Designing a minibinder for a LysR family regulator

How does a small protein grip a surface where arginines lie beside hydrophobic side chains and exposed backbone? An arginine offers both a charged tip and a greasy stem, while backbone needs precisely placed hydrogen bonds. That was the problem posed by this site on a DNA-binding transcriptional regulator of the LysR family, from Gammaproteobacteria.

Target sequence: MNLSPKITLEQWASLVAVVNEGSYAKAADLLNKSQSTVSYAISRIEEHLGGQVLKLHGRKAELTDLGKVMVRKAKKLLEEVDGIEQLAQCVSRGWEAEVSIAVDVIYPINEVLDVIELFTEQGETATRVRFLETSLSGTDEALLDGLADLVIAPRVPPGFIGEQFDSIEFLAVAHKDHPLHSIDRPITIHDLESYRQVVLRDTGTKRTQDAGWLGSEQRITVSHFSTSVNVVKRGLAFGWLPTGYTQAELQSGELKPLNLEQGAKRSINLFLINARGERAGPAVRLLMELFLKQSKQKALAKKGARTE

Starting 68-residue minibinder: MSKKYRFEFRGKTFEVTAEDDNVFASRGEDDINLSVDVEDHIVDLFIDLETGQVFGFHQNAMILAEEV

The two are predicted to dock like this:
């Protein structure tokens, strides 16, 4: 690692300022320096690089091919430096440097992104946000193995505190032309065994891939419900889909509910789990508040729609 | 005495109650969910509150279940 670079950050900043402002005079004003200081900084850069980064074309400064590459790299370098300084302020104020969220694929990612949008407006912008998308036992593993600070999951393992904050409805559906719709009686589980089903992959690391469904050898295994919807829309399989992902298709009649004897509809409760408990930092606490607020607003909207 | 629920999984029969150590129970508006840890897999049982019907799921695929 070179601890004595030939070109200083101040020199790189001078070059970027000239390019962004379009003139040496404006760059010098922005940097609170003389034009000769800015010009010297650029000359030092060119000397160390062994080539020009700017050329005069008439009265205008234009980037050379070398200059275009170097300015792009210099901008990224200066952004990194600014990010380090912002992170130091974040940590000094007691905020987490990073927060990791494990999200079970049952929960719609757009609802997570809505919360993140609010978080970036209200929290420390230097806190990094990481997502892990998980399913089934893989969601428990993310919590138990310490891979996430906050977990959205359909269950709460022993030793953790979770808040039930949302519920996702599933409905058995198939394409409108699927043969299962031709059965003139409630459809049994035996009837389903004759047709291809879309099923969900478990992201856990401690199990066999081929378990848990009886009597059917016909399946399409997917990692996310957005793929399940597309499989079912193409008539390739039937399956249980989150109703929030299929509202348009159910309204249009492209997808039709299966007339099952039982289990056509179910609700999966979702819990917001704070992996750190009472020791959670401000970022985790803010995220939890935002998720709970969004869920309450959605619950009120659903009740209004059902009161007709 | 708690109600018992039976299901078949990977050629074996299992019985559980909501109070068992390997079961996470939660109540929704229309059903009760029992999430069961079975041999490193998760089997979800649902008890319909209106009809009392019991059914199960693994990897989003339905399996037969019943009250004992």
């Amino acid at each position: 690692m070179n601890l004595s670079p030939k070109i200083t950050l101040e020199q790189w900043a001078s070059l970027v300022a000239v390019v962004n402002e379009g003139s040496y005079a404006k760059a010098a004003d922005l940097l609170n320096k003389s034009q000769s200081t800015v010009s010297y900084a650029i000359s030092r850069i060119e000397e160390h690089l062994g080539g020009q980064v700017l050329k005069l074309h008439g009265r205008k400064a234009e980037l050379t091919d070398l200059g275009k590459v170097m300015v792009r790299k210099a901008k990224k370098l200066l952004e990194e430096v600014d990010g380090i300084e912002q992170l130091a302020q974040c940590v000094s104020r007691g905020w987490e440097a990073e927060v990791s969220i494990a999200v079970d694929v049952i929960y719609p990612i757009n609802e997570v992104l809505d919360v993140i949008e609010l978080f970036t407006e209200q929290g420390e912008t230097a806190t990094r946000v990481r997502f892990l998308e998980t399913s089934l036992s893989g969601t428990d593993e993310a919590l138990l193995d310490g891979l996430a600070d906050l977990v959205i999951a359909p269950r709460v393992p022993p030793g953790f505190i979770g808040e039930q904050f949302d519920s996702i409805e599933f409905l058995a559906v198939a394409h409108k032309d699927h043969p299962l719709h031709s059965i003139d009686r409630p459809i049994t589980i035996h009837d389903l065994e004759s047709y291809r089903q879309v099923v969900l992959r478990d992201t856990g690391t401690k199990r066999t891939q081929d378990a848990g469904w009886l009597g059917s050898e016909q399946r399409i295994t997917v990692s996310h419900f957005s793929t399940s919807v597309n499989v079912v829309k193409r008539g390739l399989a039937f399956g249980w889909l989150p109703t929030g992902y299929t509202q348009a298709e159910l309204q249009s009649g492209e997808l039709k509910p299966l007339n099952l004897e039982q289990g056509a509809k179910r609700s999966i409760n979702l819990f917001l789990i704070n992996a750190r408990g009472e020791r959670a930092g401000p970022a985790v606490r803010l995220l939890m508040e935002l998720f709970l607020k969004q869920s309450k607003q959605k619950a009120l909207a659903k009740k209004g729609a059902r009161t007709e | 005495m708690s109600k018992k629920y039976r299901f078949e999984f990977r050629g074996k029969t299992f019985e559980v109650t909501a109070e068992d150590d390997n079961v996470f129970a939660s109540r929704g508006e229309d059903d009760i969910n029992l999430s069961v840890d079975v041999e490193d897999h998760i089997v979800d049982l649902f008890i319909d509150l209106e009809t009392g019907q019991v059914f199960g799921f693994h990897q989003n695929a339905m399996i037969l279940a019943e009250e004992v």

Every structure and effect here came from comparing computer predictions, with nothing measured. Each mutant made two replacements in the baseline, the best binder so far.

1. The first mutant changed V to Q at position 36 and A to V at position 61. Both strand residues had only grazed the target, V36 at R155 and A61 at Q197, V199 and W213. Predicted binding was sharply reduced, and no reliable pose emerged. Such faint contacts did not explain the loss.

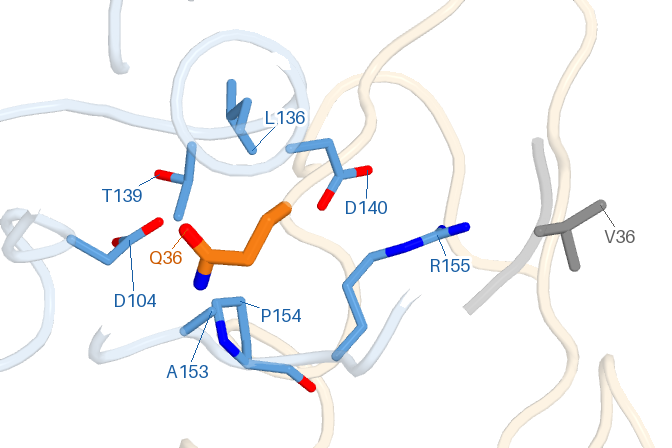
V to Q at position 36, overlaid on the baseline pose near target P154 and R155, with the old side chain gray, the new one orange and target residues blue. Dashes in these pictures mark polar contacts in a single prediction; the text follows the consensus of the predictions, so the two can differ.

2. Next came S to T at position 26 and F to A at position 57. S26 had hydrogen-bonded to target N269 and touched F271, while F57 lay against target W240 and R266. The pair greatly reduced predicted binding, leaving the binder's placement uncertain. Losing the ring may have left a gap, though threonine could also have contributed.

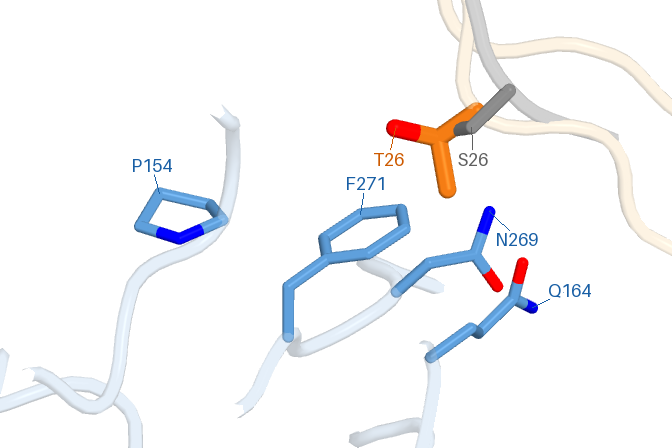
S to T at position 26, overlaid on the baseline pose beside target N269 and F271.

3. This mutant combined F to L at position 57, the ring against target W240 and R266, with A to G at position 61, a marginal contact. Predicted binding was reduced. Leucine kept target W240 but missed R266, which also lost its hydrogen bond from binder N60. A flat ring probably supported that arginine better.

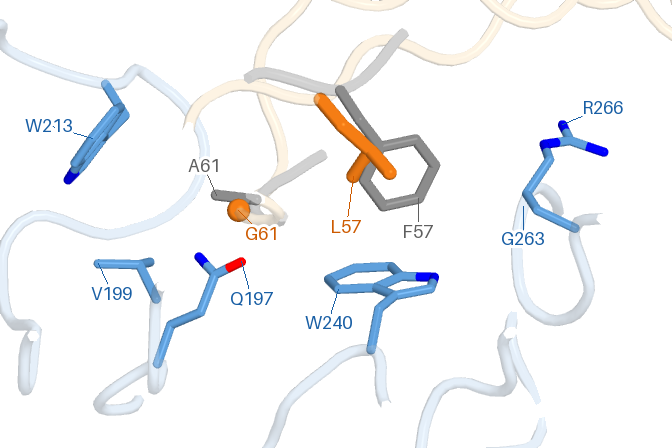
F to L at position 57 and A to G at position 61, with target Q197, V199, W240 and R266.

4. The replacements were D to E at position 44, a strand site without steady target contact, and A to Q at position 61, where alanine barely reached the target. Predicted binding improved, and this became the baseline. Q61 rested against target R219 and hydrogen-bonded to it, while E44 remained unengaged. Binder D37 also gained a salt bridge to target R207. Glutamine's polar reach may have helped, but its effect was not isolated.

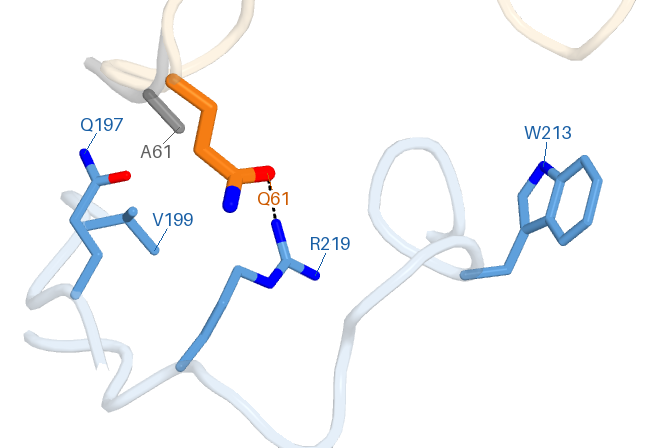
A to Q at position 61, among target Q197, V199, W213 and R219.

5. S to E at position 26 was paired with V to A at position 54. The serine had engaged target N269 and F271, and the valine had brushed target Q262. Predicted binding was much reduced, with no dependable pose. As threonine had also fared poorly, position 26 may have had little room to spare.

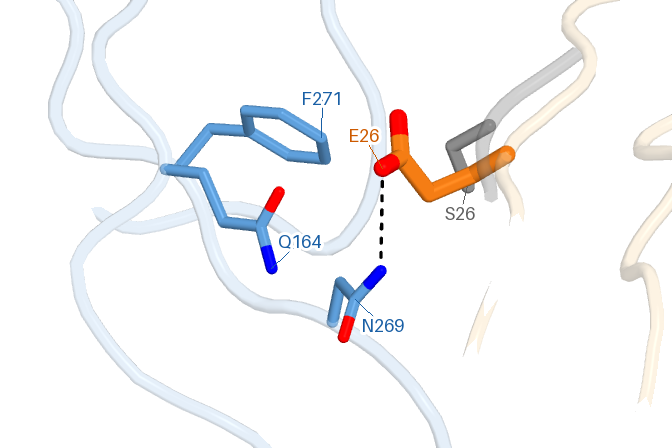
S to E at position 26, near target Q164, N269 and F271.

6. The next mutant carried S to W at position 35 and Q to N at position 59. S35, on a strand, had hydrogen-bonded to target R155, and Q59, in a loop, had touched target L136. Together they improved predicted binding, and both were carried forward. W35 spread across target P154, R155 and I268 and hydrogen-bonded to the P154 backbone, while N59 stayed on target L136. Binder E44 now formed a salt bridge with target R266. The broad indole plausibly covered surface beyond serine's reach.

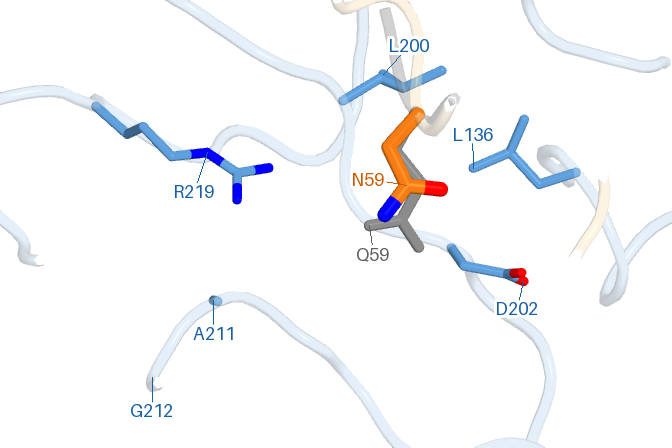
Q to N at position 59, near target L136, L200 and D202.

7. F to R at position 24 accompanied G to F at position 28. F24 had nestled against target R155, V156 and F271, while the loop glycine skimmed target Q164 and N269. A large reduction in predicted binding followed, without a trustworthy pose. Repulsion from target R155 was one possible cause, and crowding of the loop another.

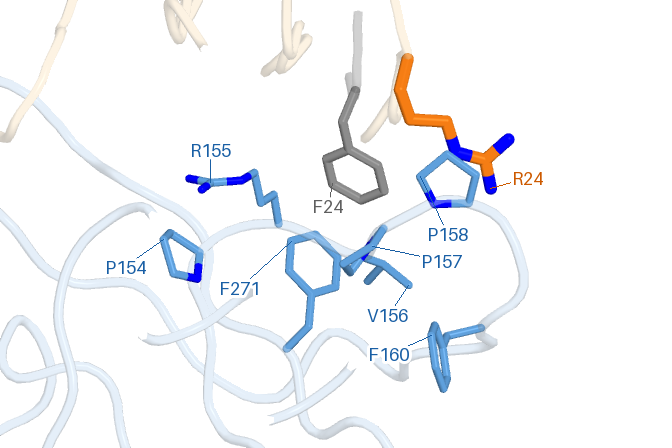
F to R at position 24, beside target R155, V156 and F271.

8. This mutant made Q to M at position 53, which had touched target Q262, and F to Y at position 57, against target W240 and R266. Predicted binding was strongly reduced, and the binder could not be placed reliably. Tyrosine's hydroxyl may have fitted badly, or the glutamine may have mattered.

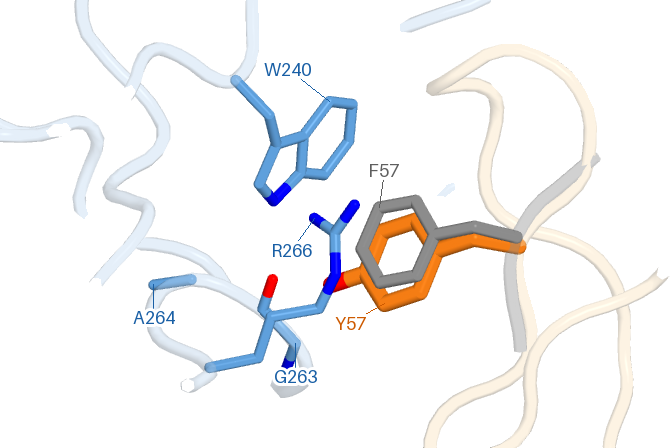
F to Y at position 57, overlaid on the baseline pose near target W240 and R266.

9. R to Q at position 27 came with W to M at position 35. R27 had bonded through its backbone to target Q164, and W35 had spanned target P154, R155 and I268. The result was reduced predicted binding. Q27 preserved the backbone bond, but M35 reached only target R155, making the missing indole the likelier cause.

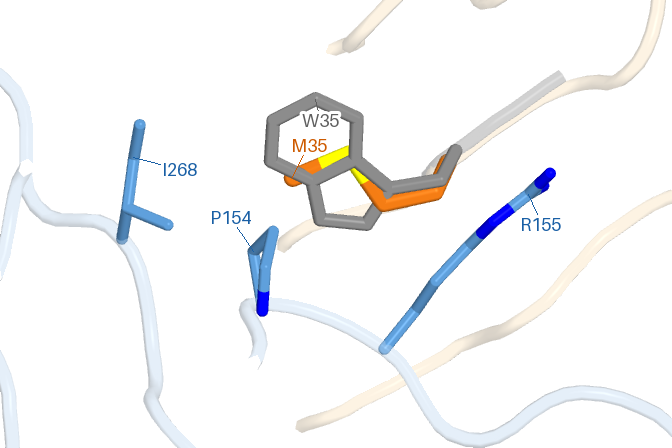
W to M at position 35, with target P154, R155 and I268.

10. Next were D to Q at position 31, which had grazed target S267 and N269, and E to D at position 44, which had contacted target R266 and I268. Predicted binding was essentially unchanged, so the baseline stayed. Q31 hydrogen-bonded to the target backbone at K265 and S267. D44 kept the salt bridge to target R266 but lost glutamate's packing. These effects may have been small or cancelled out.

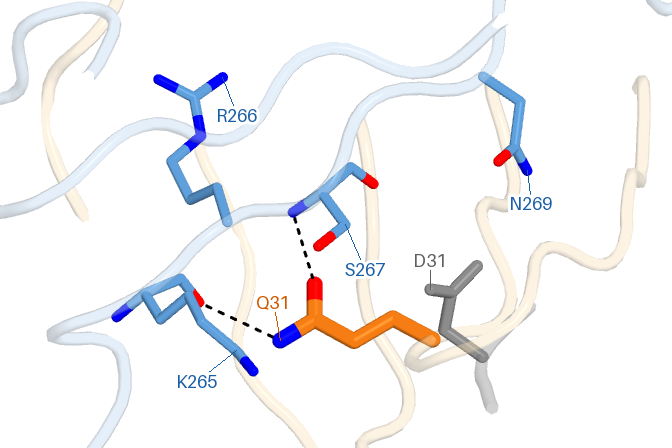
D to Q at position 31, near target K265, S267 and N269.

11. Two starting residues returned through W to S at position 35 and E to D at position 44. The outgoing pair had covered target P154, R155, R266 and I268. This reduced predicted binding. S35 touched only target R155, and D44 made no lasting contact. Since the previous mutant had tolerated aspartate, the loss of tryptophan probably mattered more.

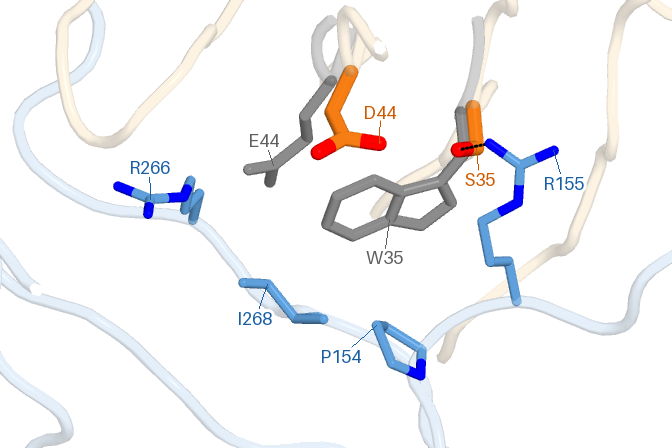
W to S at position 35 and E to D at position 44, with target P154, R155, R266 and I268.

12. F to T at position 24 and W to Y at position 35 replaced both rings resting on target R155. Predicted binding was reduced. T24 lost target V156 and F271, and Y35 lost target I268 and the backbone bond to P154. Binder E44's salt bridge also disappeared. The smaller side chains apparently covered too little of this patch.

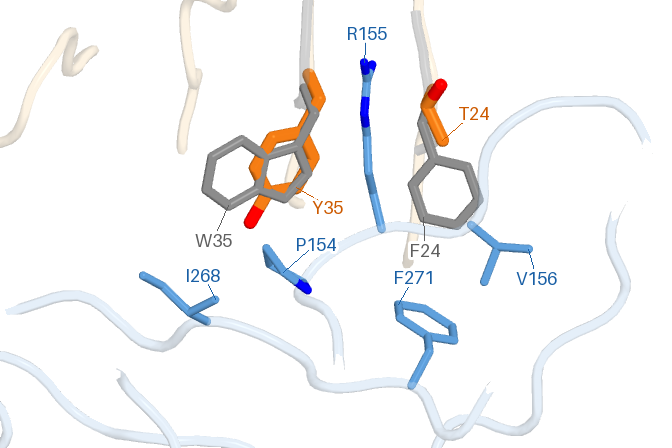
W to Y at position 35 and F to T at position 24, with target P154, R155, V156, I268 and F271.

13. F to M at position 24 was combined with F to A at position 55. The first ring had met target R155, V156 and F271, and the second target G263 and R266. Predicted binding was severely reduced, with no convincing pose. Removing flat packing surfaces from two patches likely cost too much, though neither replacement could be singled out.

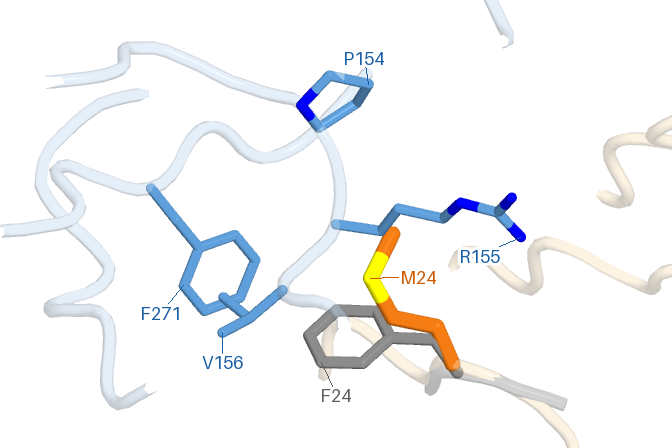
F to M at position 24, overlaid on the baseline pose beside target R155, V156 and F271.

14. This mutant had F to W at position 24, on that same patch, and I to M at position 42, which had touched target S137, R155 and R207. It showed reduced predicted binding. W24 traded the old packing for target P158 and a hydrogen bond to the V156 backbone. M42 kept only target R155, which lost its salt bridge with binder D37. The larger ring seemingly could not sit where phenylalanine had.

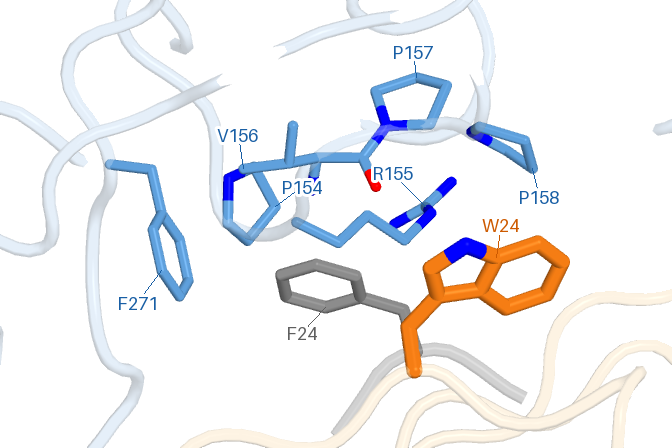
F to W at position 24, near target R155, V156, P158 and F271.

15. Two loop replacements followed, R to A at position 10 and N to F at position 59. R10 had formed a salt bridge with target D210, and N59 had touched target L136. Predicted binding stayed about the same, and the baseline was kept. A10 merely brushed target W213, while F59 met target L136 and D202. The added packing may have offset the lost bridge, or neither mattered much.

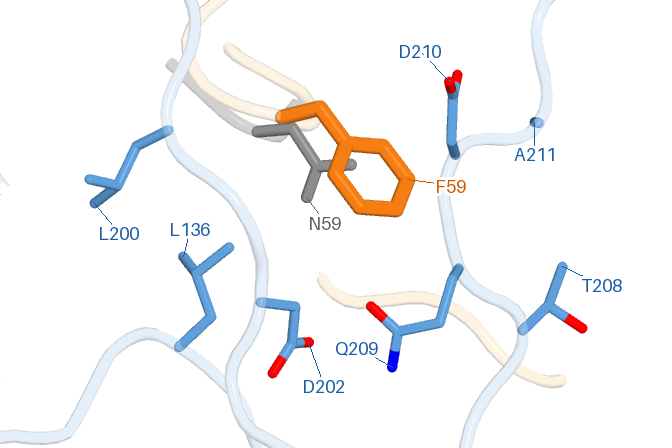
N to F at position 59, near target L136 and D202.

16. D to I at position 40 was paired with Q to N at position 53. The loop residue D40 had bonded through its backbone to target R207, and Q53 had leaned on target Q262. Predicted binding was greatly reduced. Both new residues scarcely reached the target, the pose shifted, and binder R27 and N33 lost their hydrogen bonds to target Q164 and N269. Either original residue may have helped keep the binder aligned.

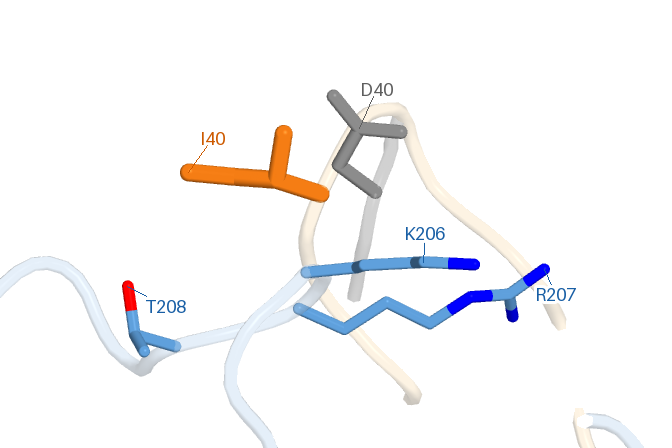
D to I at position 40, beside target K206, R207 and T208.

The best design was mutant 6, with predicted binding greatly improved over the start. It carried S to W at position 35, D to E at position 44, Q to N at position 59 and A to Q at position 61.

Final sequence: MSKKYRFEFRGKTFEVTAEDDNVFASRGEDDINLWVDVEDHIVELFIDLETGQVFGFHNNQMILAEEV

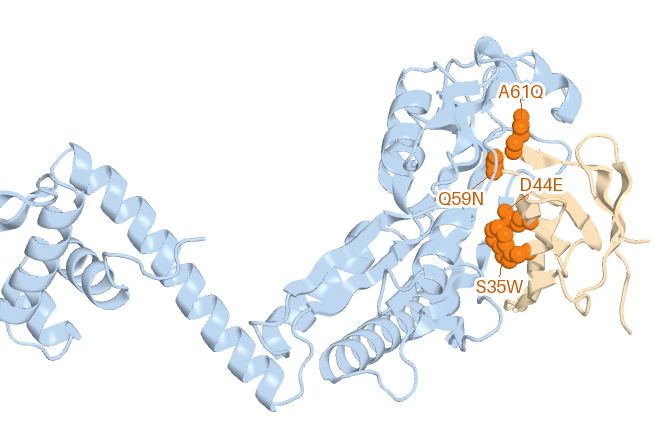
The final complex, with the target pale blue, the binder pale orange and side chains that differ from the start as orange spheres.

The predictions favored a binder that laid aromatic rings against the target's arginines and their hydrophobic neighbors. Binder F24 and W35 covered the patch around target R155, while binder F55 and F57 met target R266. Acids paired with the charges, binder D37 with target R155 and R207, and binder E44 with target R266. Small polar residues, binder S26 and N33, hydrogen-bonded to target N269.

Because replacements came in pairs, individual preferences remained inferences. The predictions favored tryptophan at 35, phenylalanine at 24, 55 and 57, serine at 26, aspartate at 40 and glutamine at 53. Glutamine also looked useful at 61, although its bond to target R219 was not among the final design's main contacts. Positions 10, 31 and 59 appeared more forgiving. The changes to avoid were enlarging position 26, disturbing positions 40 and 53, and exchanging the key rings, even for other aromatics.